Biochemist: The target is an ankyrin repeat from Rickettsia: MFEENINSIDKFGMTLLMLASKKGIIAVSLEFIKLLPPEMIIRADNNGNMAASYADTDKAFAEVRELLQEKQQNLLKNLASFLNKTFL

The starting minibinder is: RPNFTRQELLTLNAAALVALDEFEGDGEGKLSRALSPEGQEFIKVIRALIDVMSPEGLAKVRKQAKPVRAAKKLRKAAKALGIDPALLNN

Structural biologist: All the structures and binding changes here are computed predictions, not measurements.

Biochemist: Binder Arg6, in helix 1, hydrogen-bonds to the target's Asn49 and Asn47 backbone. What happens to affinity with Arg6 to Lys?

Structural biologist: Predicted affinity rises, and this mutant becomes the incumbent, the design that further changes build on. Lysine keeps the Asn47 bond, loses Asn49 and rests against target Gly48. A slimmer positive side chain may fit this loop better.

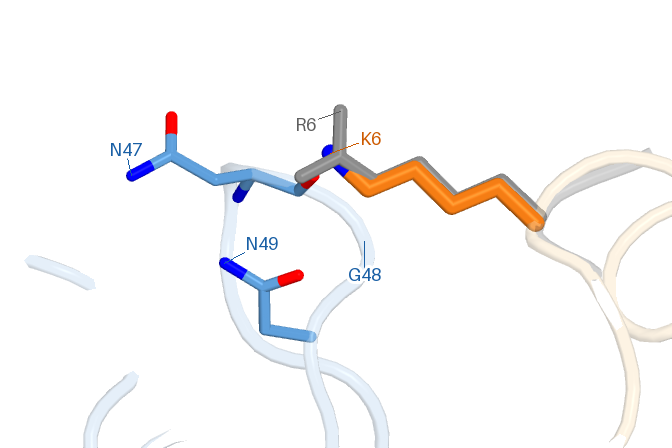
Arg6 to Lys, with the old side chain gray, the new one orange, and target Asn47, Gly48 and Asn49 blue. Dashes in these pictures mark polar contacts in a single prediction; the text counts only contacts that most of the models share.

Biochemist: Binder Arg1, in the opening loop, lies near target Lys77. Is the Arg1 to Ser mutant going to bind worse?

Structural biologist: No, better, by prediction, so Ser1 stays. Serine makes no lasting contact, and the likely benefit is relief of repulsion between positive charges. Elsewhere, binder Arg75 gains a hydrogen bond to the target's Leu88 backbone, while binder Phe4 leaves Lys77.

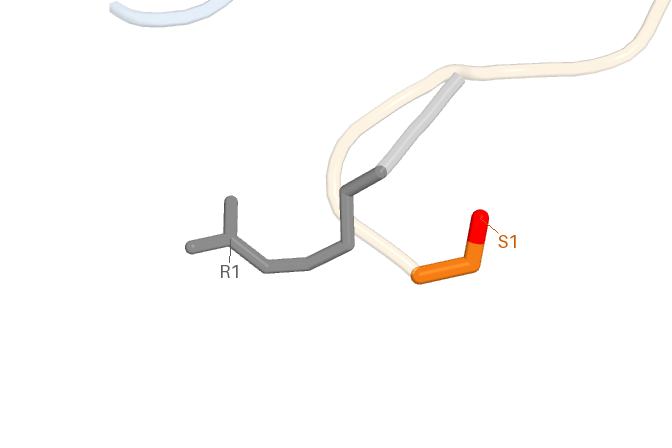
Arg1 to Ser, with the old binder overlaid on the new pose and no target residue near enough to draw.

Biochemist: Binder Ala48, in helix 3, sits against target Glu39. Any binding penalty from Ala48 to Lys?

Structural biologist: Yes, a large predicted penalty, so Ala48 stays. The mutant can't be placed reliably on the target. Lysine beside glutamate sounds attractive, but there may be too little room for it.

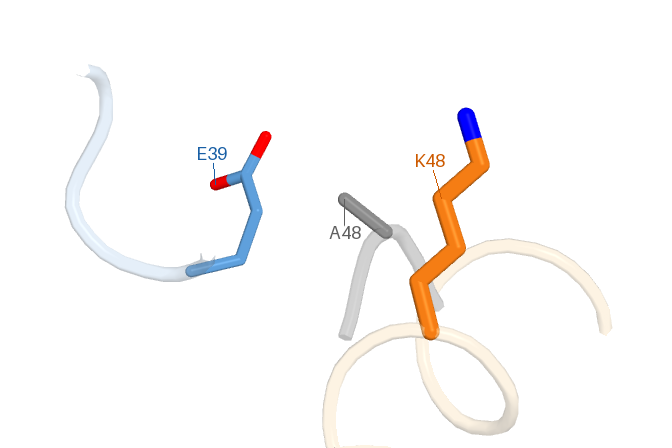
Ala48 to Lys, overlaid on the incumbent's pose beside target Glu39.

Biochemist: Binder loop residues Pro2 and Asn3 only graze target Gln73. How does affinity respond to Pro2 to Ala with Asn3 to Met?

Structural biologist: Computed affinity holds steady, and the incumbent remains. Met3 settles against Gln73, Ala2 has no stable partner, and binder Arg75 loses its hydrogen bond. Small gains and losses may cancel.

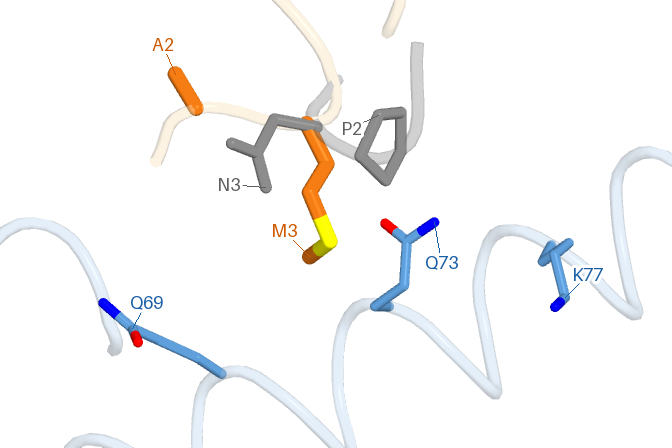
Pro2 to Ala and Asn3 to Met, with target Gln69, Gln73 and Lys77.

Biochemist: Binder Val45, in helix 3, touches target Pro38. Will Val45 to Phe bind worse?

Structural biologist: No, it's predicted to bind better and becomes the incumbent. The ring keeps Pro38 and reaches target Glu39, Ile42 and Leu79, probably filling a largely hydrophobic space that valine can't span. Binder Val52 also meets Glu39, though binder Arg75 loses its bond to target Leu88.

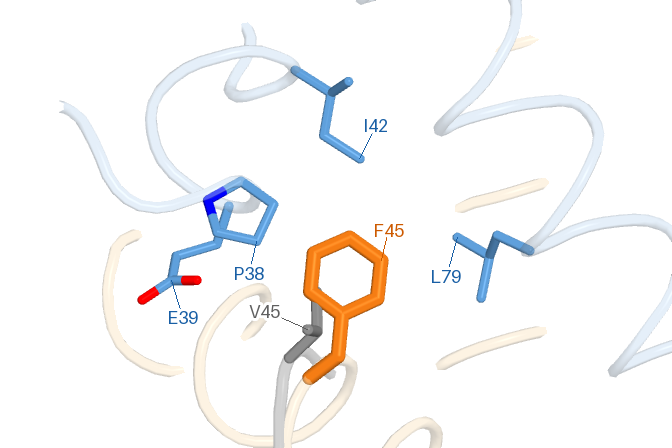
Val45 to Phe among target Pro38, Glu39, Ile42 and Leu79.

Biochemist: Phe4, in the binder's opening loop, lies against target Gln73 and Leu76. Any penalty from Phe4 to Asn?

Structural biologist: Yes, a heavy one in the model, and the change is dropped. No trustworthy bound arrangement emerges. A small polar amide presumably can't replace a ring covering Leu76.

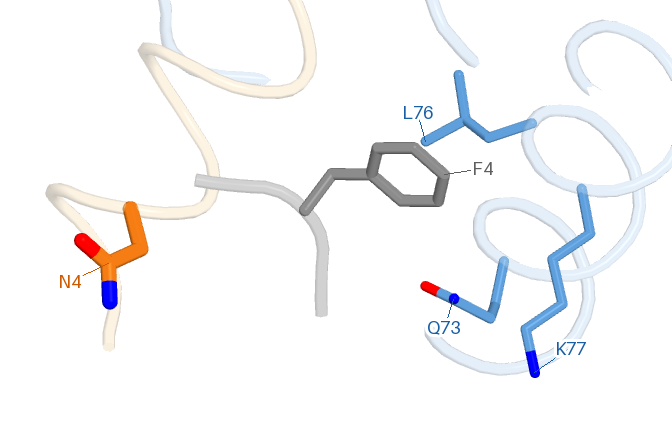
Phe4 to Asn, overlaid on the incumbent's pose with target Gln73, Leu76 and Lys77.

Biochemist: Binder Arg62, in helix 4, has no consistent target contact. What does Arg62 to Lys do to affinity?

Structural biologist: Predicted affinity stays about level, so Arg62 remains. Lysine doesn't engage the target either, and keeping the charge away from the interface probably alters little.

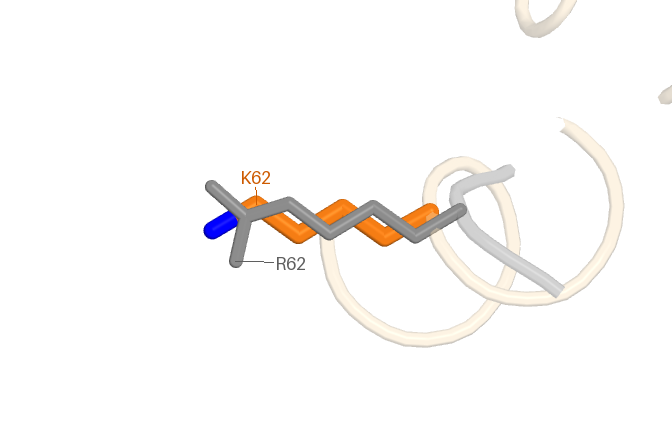
Arg62 to Lys, with no target residue close enough to show.

Biochemist: In the same helix, Arg75 now just brushes target Leu88. Is Arg75 to Leu going to bind worse?

Structural biologist: No, about equally in the model, and the incumbent stands. Leucine also only skims Leu88, apparently burying too little surface to matter.

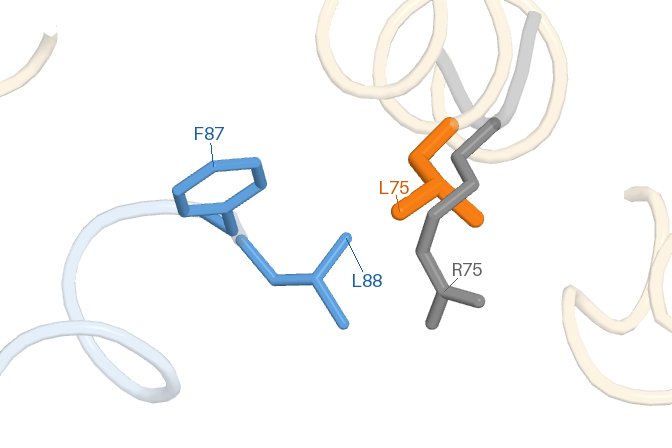
Arg75 to Leu near target Phe87 and Leu88.

Biochemist: Binder Pro2 makes a backbone hydrogen bond to target Gln73, and binder Phe45 contacts target Pro38, Glu39, Ile42 and Leu79. Any penalty from Pro2 to Tyr with Phe45 to Ala?

Structural biologist: Yes, a severe predicted penalty, so neither is kept. The binder's placement becomes uncertain. Emptying the space that Phe45 fills is a plausible cause, but the tyrosine's share can't be separated.

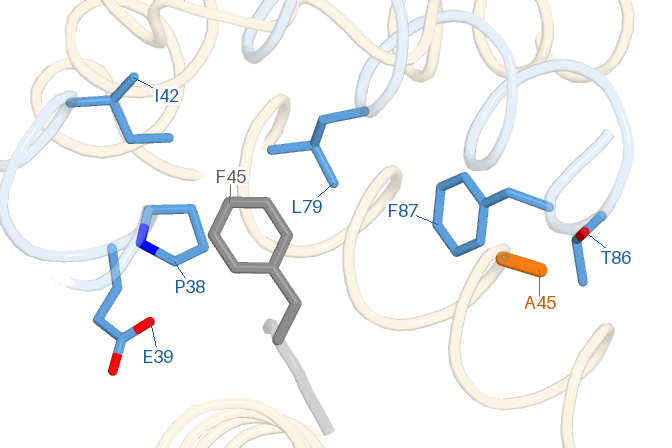
Phe45 to Ala, overlaid on the incumbent's pose with target residues including Pro38, Glu39, Ile42 and Leu79.

Biochemist: Binder Ile46, in helix 3, nestles against target Leu79 and Phe82. What happens to affinity with Ile46 to Met?

Structural biologist: Modelled affinity holds steady, so Ile46 stays. Methionine keeps those partners and adds target Leu83, but binder Phe4 loses target Gln73 and binder Ile43 loses Phe82. This looks like an even trade in packing.

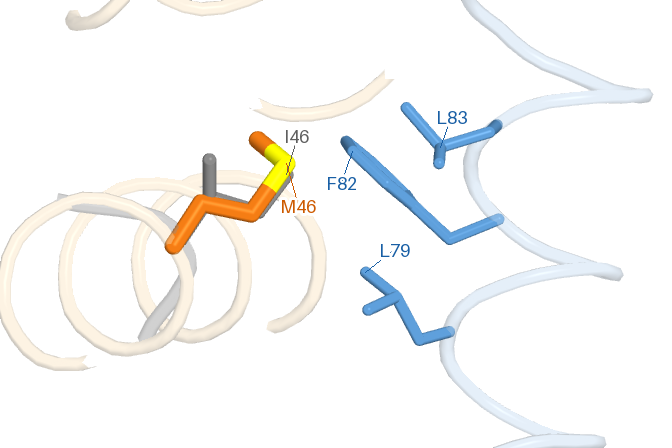
Ile46 to Met with target Leu79, Phe82 and Leu83.

Biochemist: Binder Pro2 bonds through its backbone to target Gln73, while binder Phe4 covers Gln73 and Leu76. Will Pro2 to Arg with Phe4 to Asp bind worse?

Structural biologist: Yes, far worse by prediction, and the incumbent stays. Arg2 only grazes target Asn49, and Asp4 holds no contact. Losing the ring would fit the earlier asparagine result, although arginine may contribute.

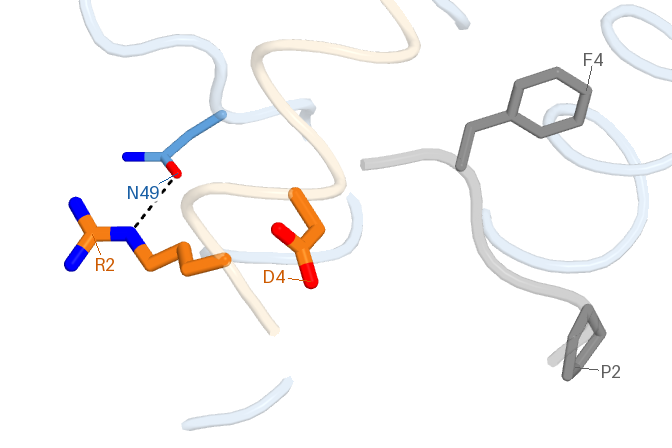
Pro2 to Arg and Phe4 to Asp, with target Asn49 and the old binder overlaid on the new pose.

Biochemist: Along with that Pro2 bond, the binder has Phe23, in helix 1, against target Thr86. Any penalty from Pro2 to Ser with Phe23 to Val?

Structural biologist: None predicted, and no bonus either, so the pair isn't adopted. Ser2 keeps the backbone bond, which seems not to need proline. Val23 meets target Phe87, and binder Lys72 swaps packing against Phe87 for a hydrogen bond to its backbone.

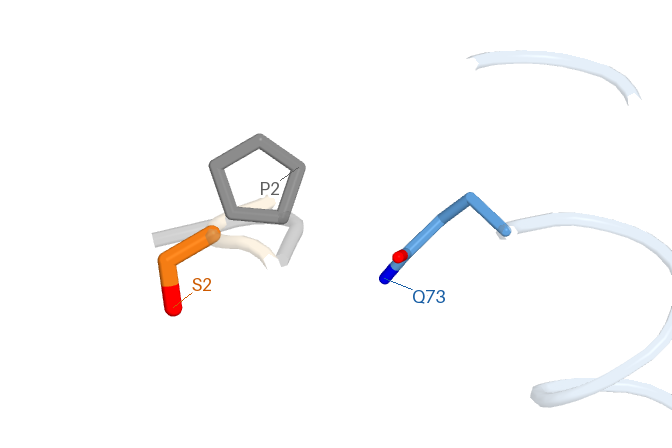
Pro2 to Ser beside target Gln73.

Biochemist: Binder Phe45 sits among target Pro38, Glu39, Ile42 and Leu79, with binder Ala48 also against Glu39. Where does affinity go with Phe45 to Met plus Ala48 to Pro?

Structural biologist: Predicted affinity falls sharply, and both are discarded. There's no dependable complex to read contacts from. Proline probably disrupts helix 3, and methionine lacks the ring's broad face, so either or both could be responsible.

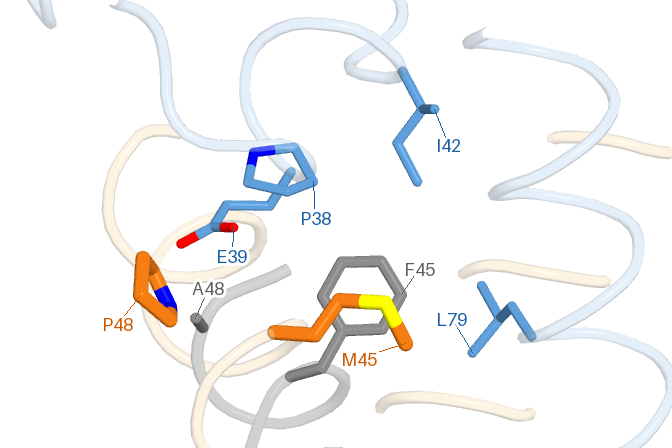
Phe45 to Met and Ala48 to Pro, with target Pro38, Glu39, Ile42 and Leu79.

Biochemist: Binder Phe4 touches target Gln73 and Leu76, and binder Phe42, in helix 3, touches target Asn78, Leu79 and Phe82. Is Phe4 to Trp with Phe42 to Met going to bind worse?

Structural biologist: No, better in the model, making it the incumbent. Trp4 spans target Leu76 and Ala80, while Met42 keeps the old partners. Binder Lys6 adds packing against target Asn47, but binder Pro2 and Leu12 lose Gln73 and Leu76, respectively. The larger ring may cover the target helix better, though neither change is tested alone.

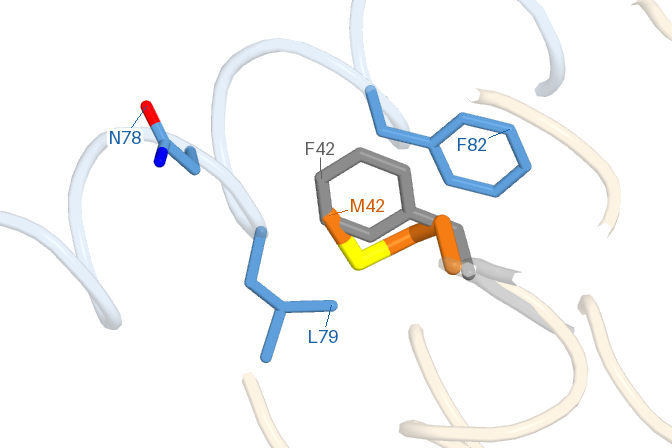
Phe42 to Met with target Asn78, Leu79 and Phe82.

Biochemist: Binder Phe23 now only skims target Phe82 and Thr86, and binder Gly57, in helix 4, has no regular partner. Any penalty from Phe23 to Val with Gly57 to Arg?

Structural biologist: None; it's a predicted bonus, and both carry forward. Val23 and binder Ile43 meet target Phe87, Arg57 lies against target Ala44, and binder Glu56 hydrogen-bonds to target Asn46. Binder Lys6 and Lys72 lose their packing against target Asn47 and Phe87, respectively. Val23 brings no gain in its earlier pairing, which hints that arginine's reach to the loop matters, but the backgrounds differ.

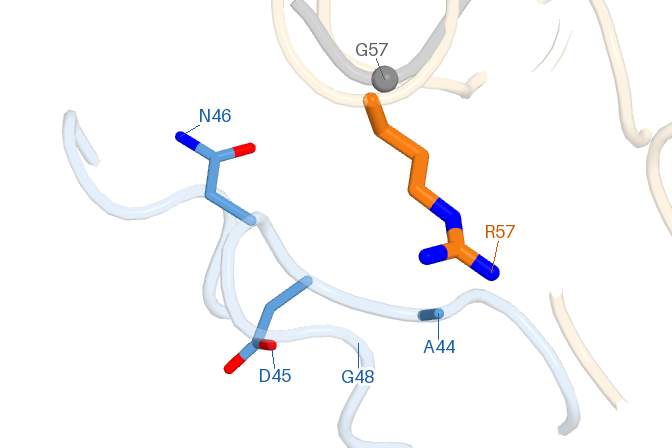
Gly57 to Arg with target Ala44, Asp45, Asn46 and Gly48.

Biochemist: Binder Ala15, in helix 1, scarcely reaches target Leu83 and Leu88. What happens to affinity with Ala15 to Leu?

Structural biologist: Computed affinity is about unchanged, so Ala15 stays. Leucine makes fuller contact with both, and binder Lys72 regains target Phe87. The contacts don't explain why no gain follows.

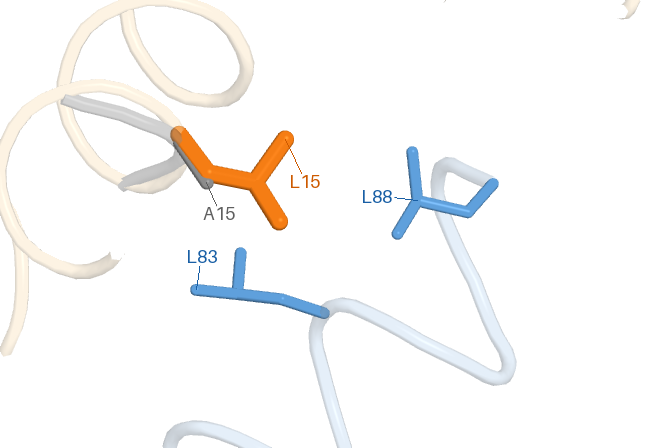
Ala15 to Leu beside target Leu83 and Leu88.

Biochemist: In binder helix 3, Gly39 brushes target Phe82, and Leu49 contacts target Glu39 and Ile42. Will Gly39 to Gln with Leu49 to Met bind worse?

Structural biologist: No, about equally by prediction, and the incumbent holds. Gln39 leans on Phe82, and Met49 adds target Leu79. Binder Leu9 gains target Leu76, while binder Met42 loses target Asn78. This face may already be adequately packed.

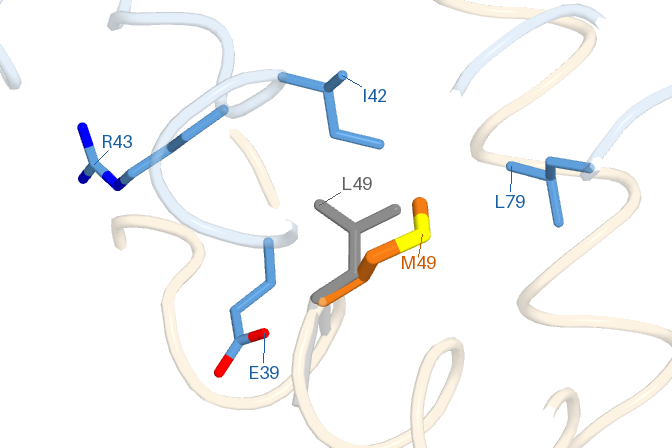
Leu49 to Met with target Glu39, Ile42, Arg43 and Leu79.

Biochemist: Which design comes out best overall?

Structural biologist: The one carrying Ser1, Trp4, Lys6, Val23, Met42, Phe45 and Arg57. It's predicted to bind far better than the start, with a confidently modelled interface. Its sequence is: SPNWTKQELLTLNAAALVALDEVEGDGEGKLSRALSPEGQEMIKFIRALIDVMSPERLAKVRKQAKPVRAAKKLRKAAKALGIDPALLNN

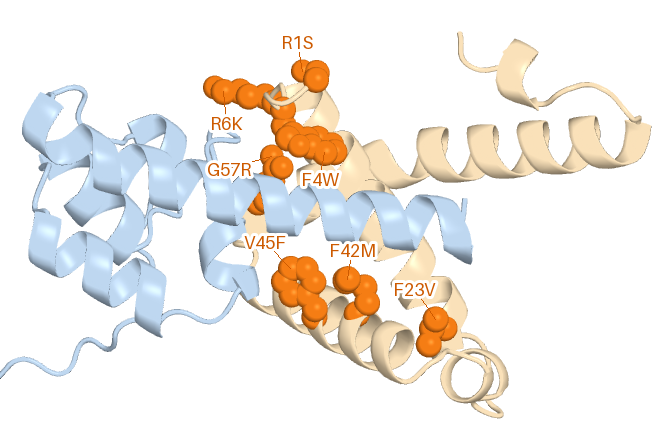
The final complex, with the target pale blue, the binder pale orange and side chains that differ from the start as orange spheres.

Biochemist: So what does this target want from a binder?

Structural biologist: The predictions favor aromatic side chains at binder positions 4 and 45. In the final complex, Trp4 covers target Leu76 and Ala80 and hydrogen-bonds to Gln73, while Phe45 meets target Pro38, Glu39 and Ile42. Hydrophobic binder residues Leu12, Met42, Ile43 and Ile46 cover the target helix around Leu79 and Phe82, and the binder's smaller Ala19 and Val23 meet target Phe87.

Along the target loop from Arg43 to Gly48, they mostly favor polar partners. Binder Lys6 bonds to the Asn47 backbone, binder Ser54, Glu56 and Lys60 bond to Asn46, and binder Arg57 rests on Ala44.

They argue against a positive side chain at binder position 1, small polar or acidic residues at 4, and lysine at 48, where alanine fits. Shrinking Phe45 or putting proline at 48 also looks risky, although that evidence comes from paired changes. Extra hydrophobic contact at 15, 46 or 49 brings no predicted gain in these mutants.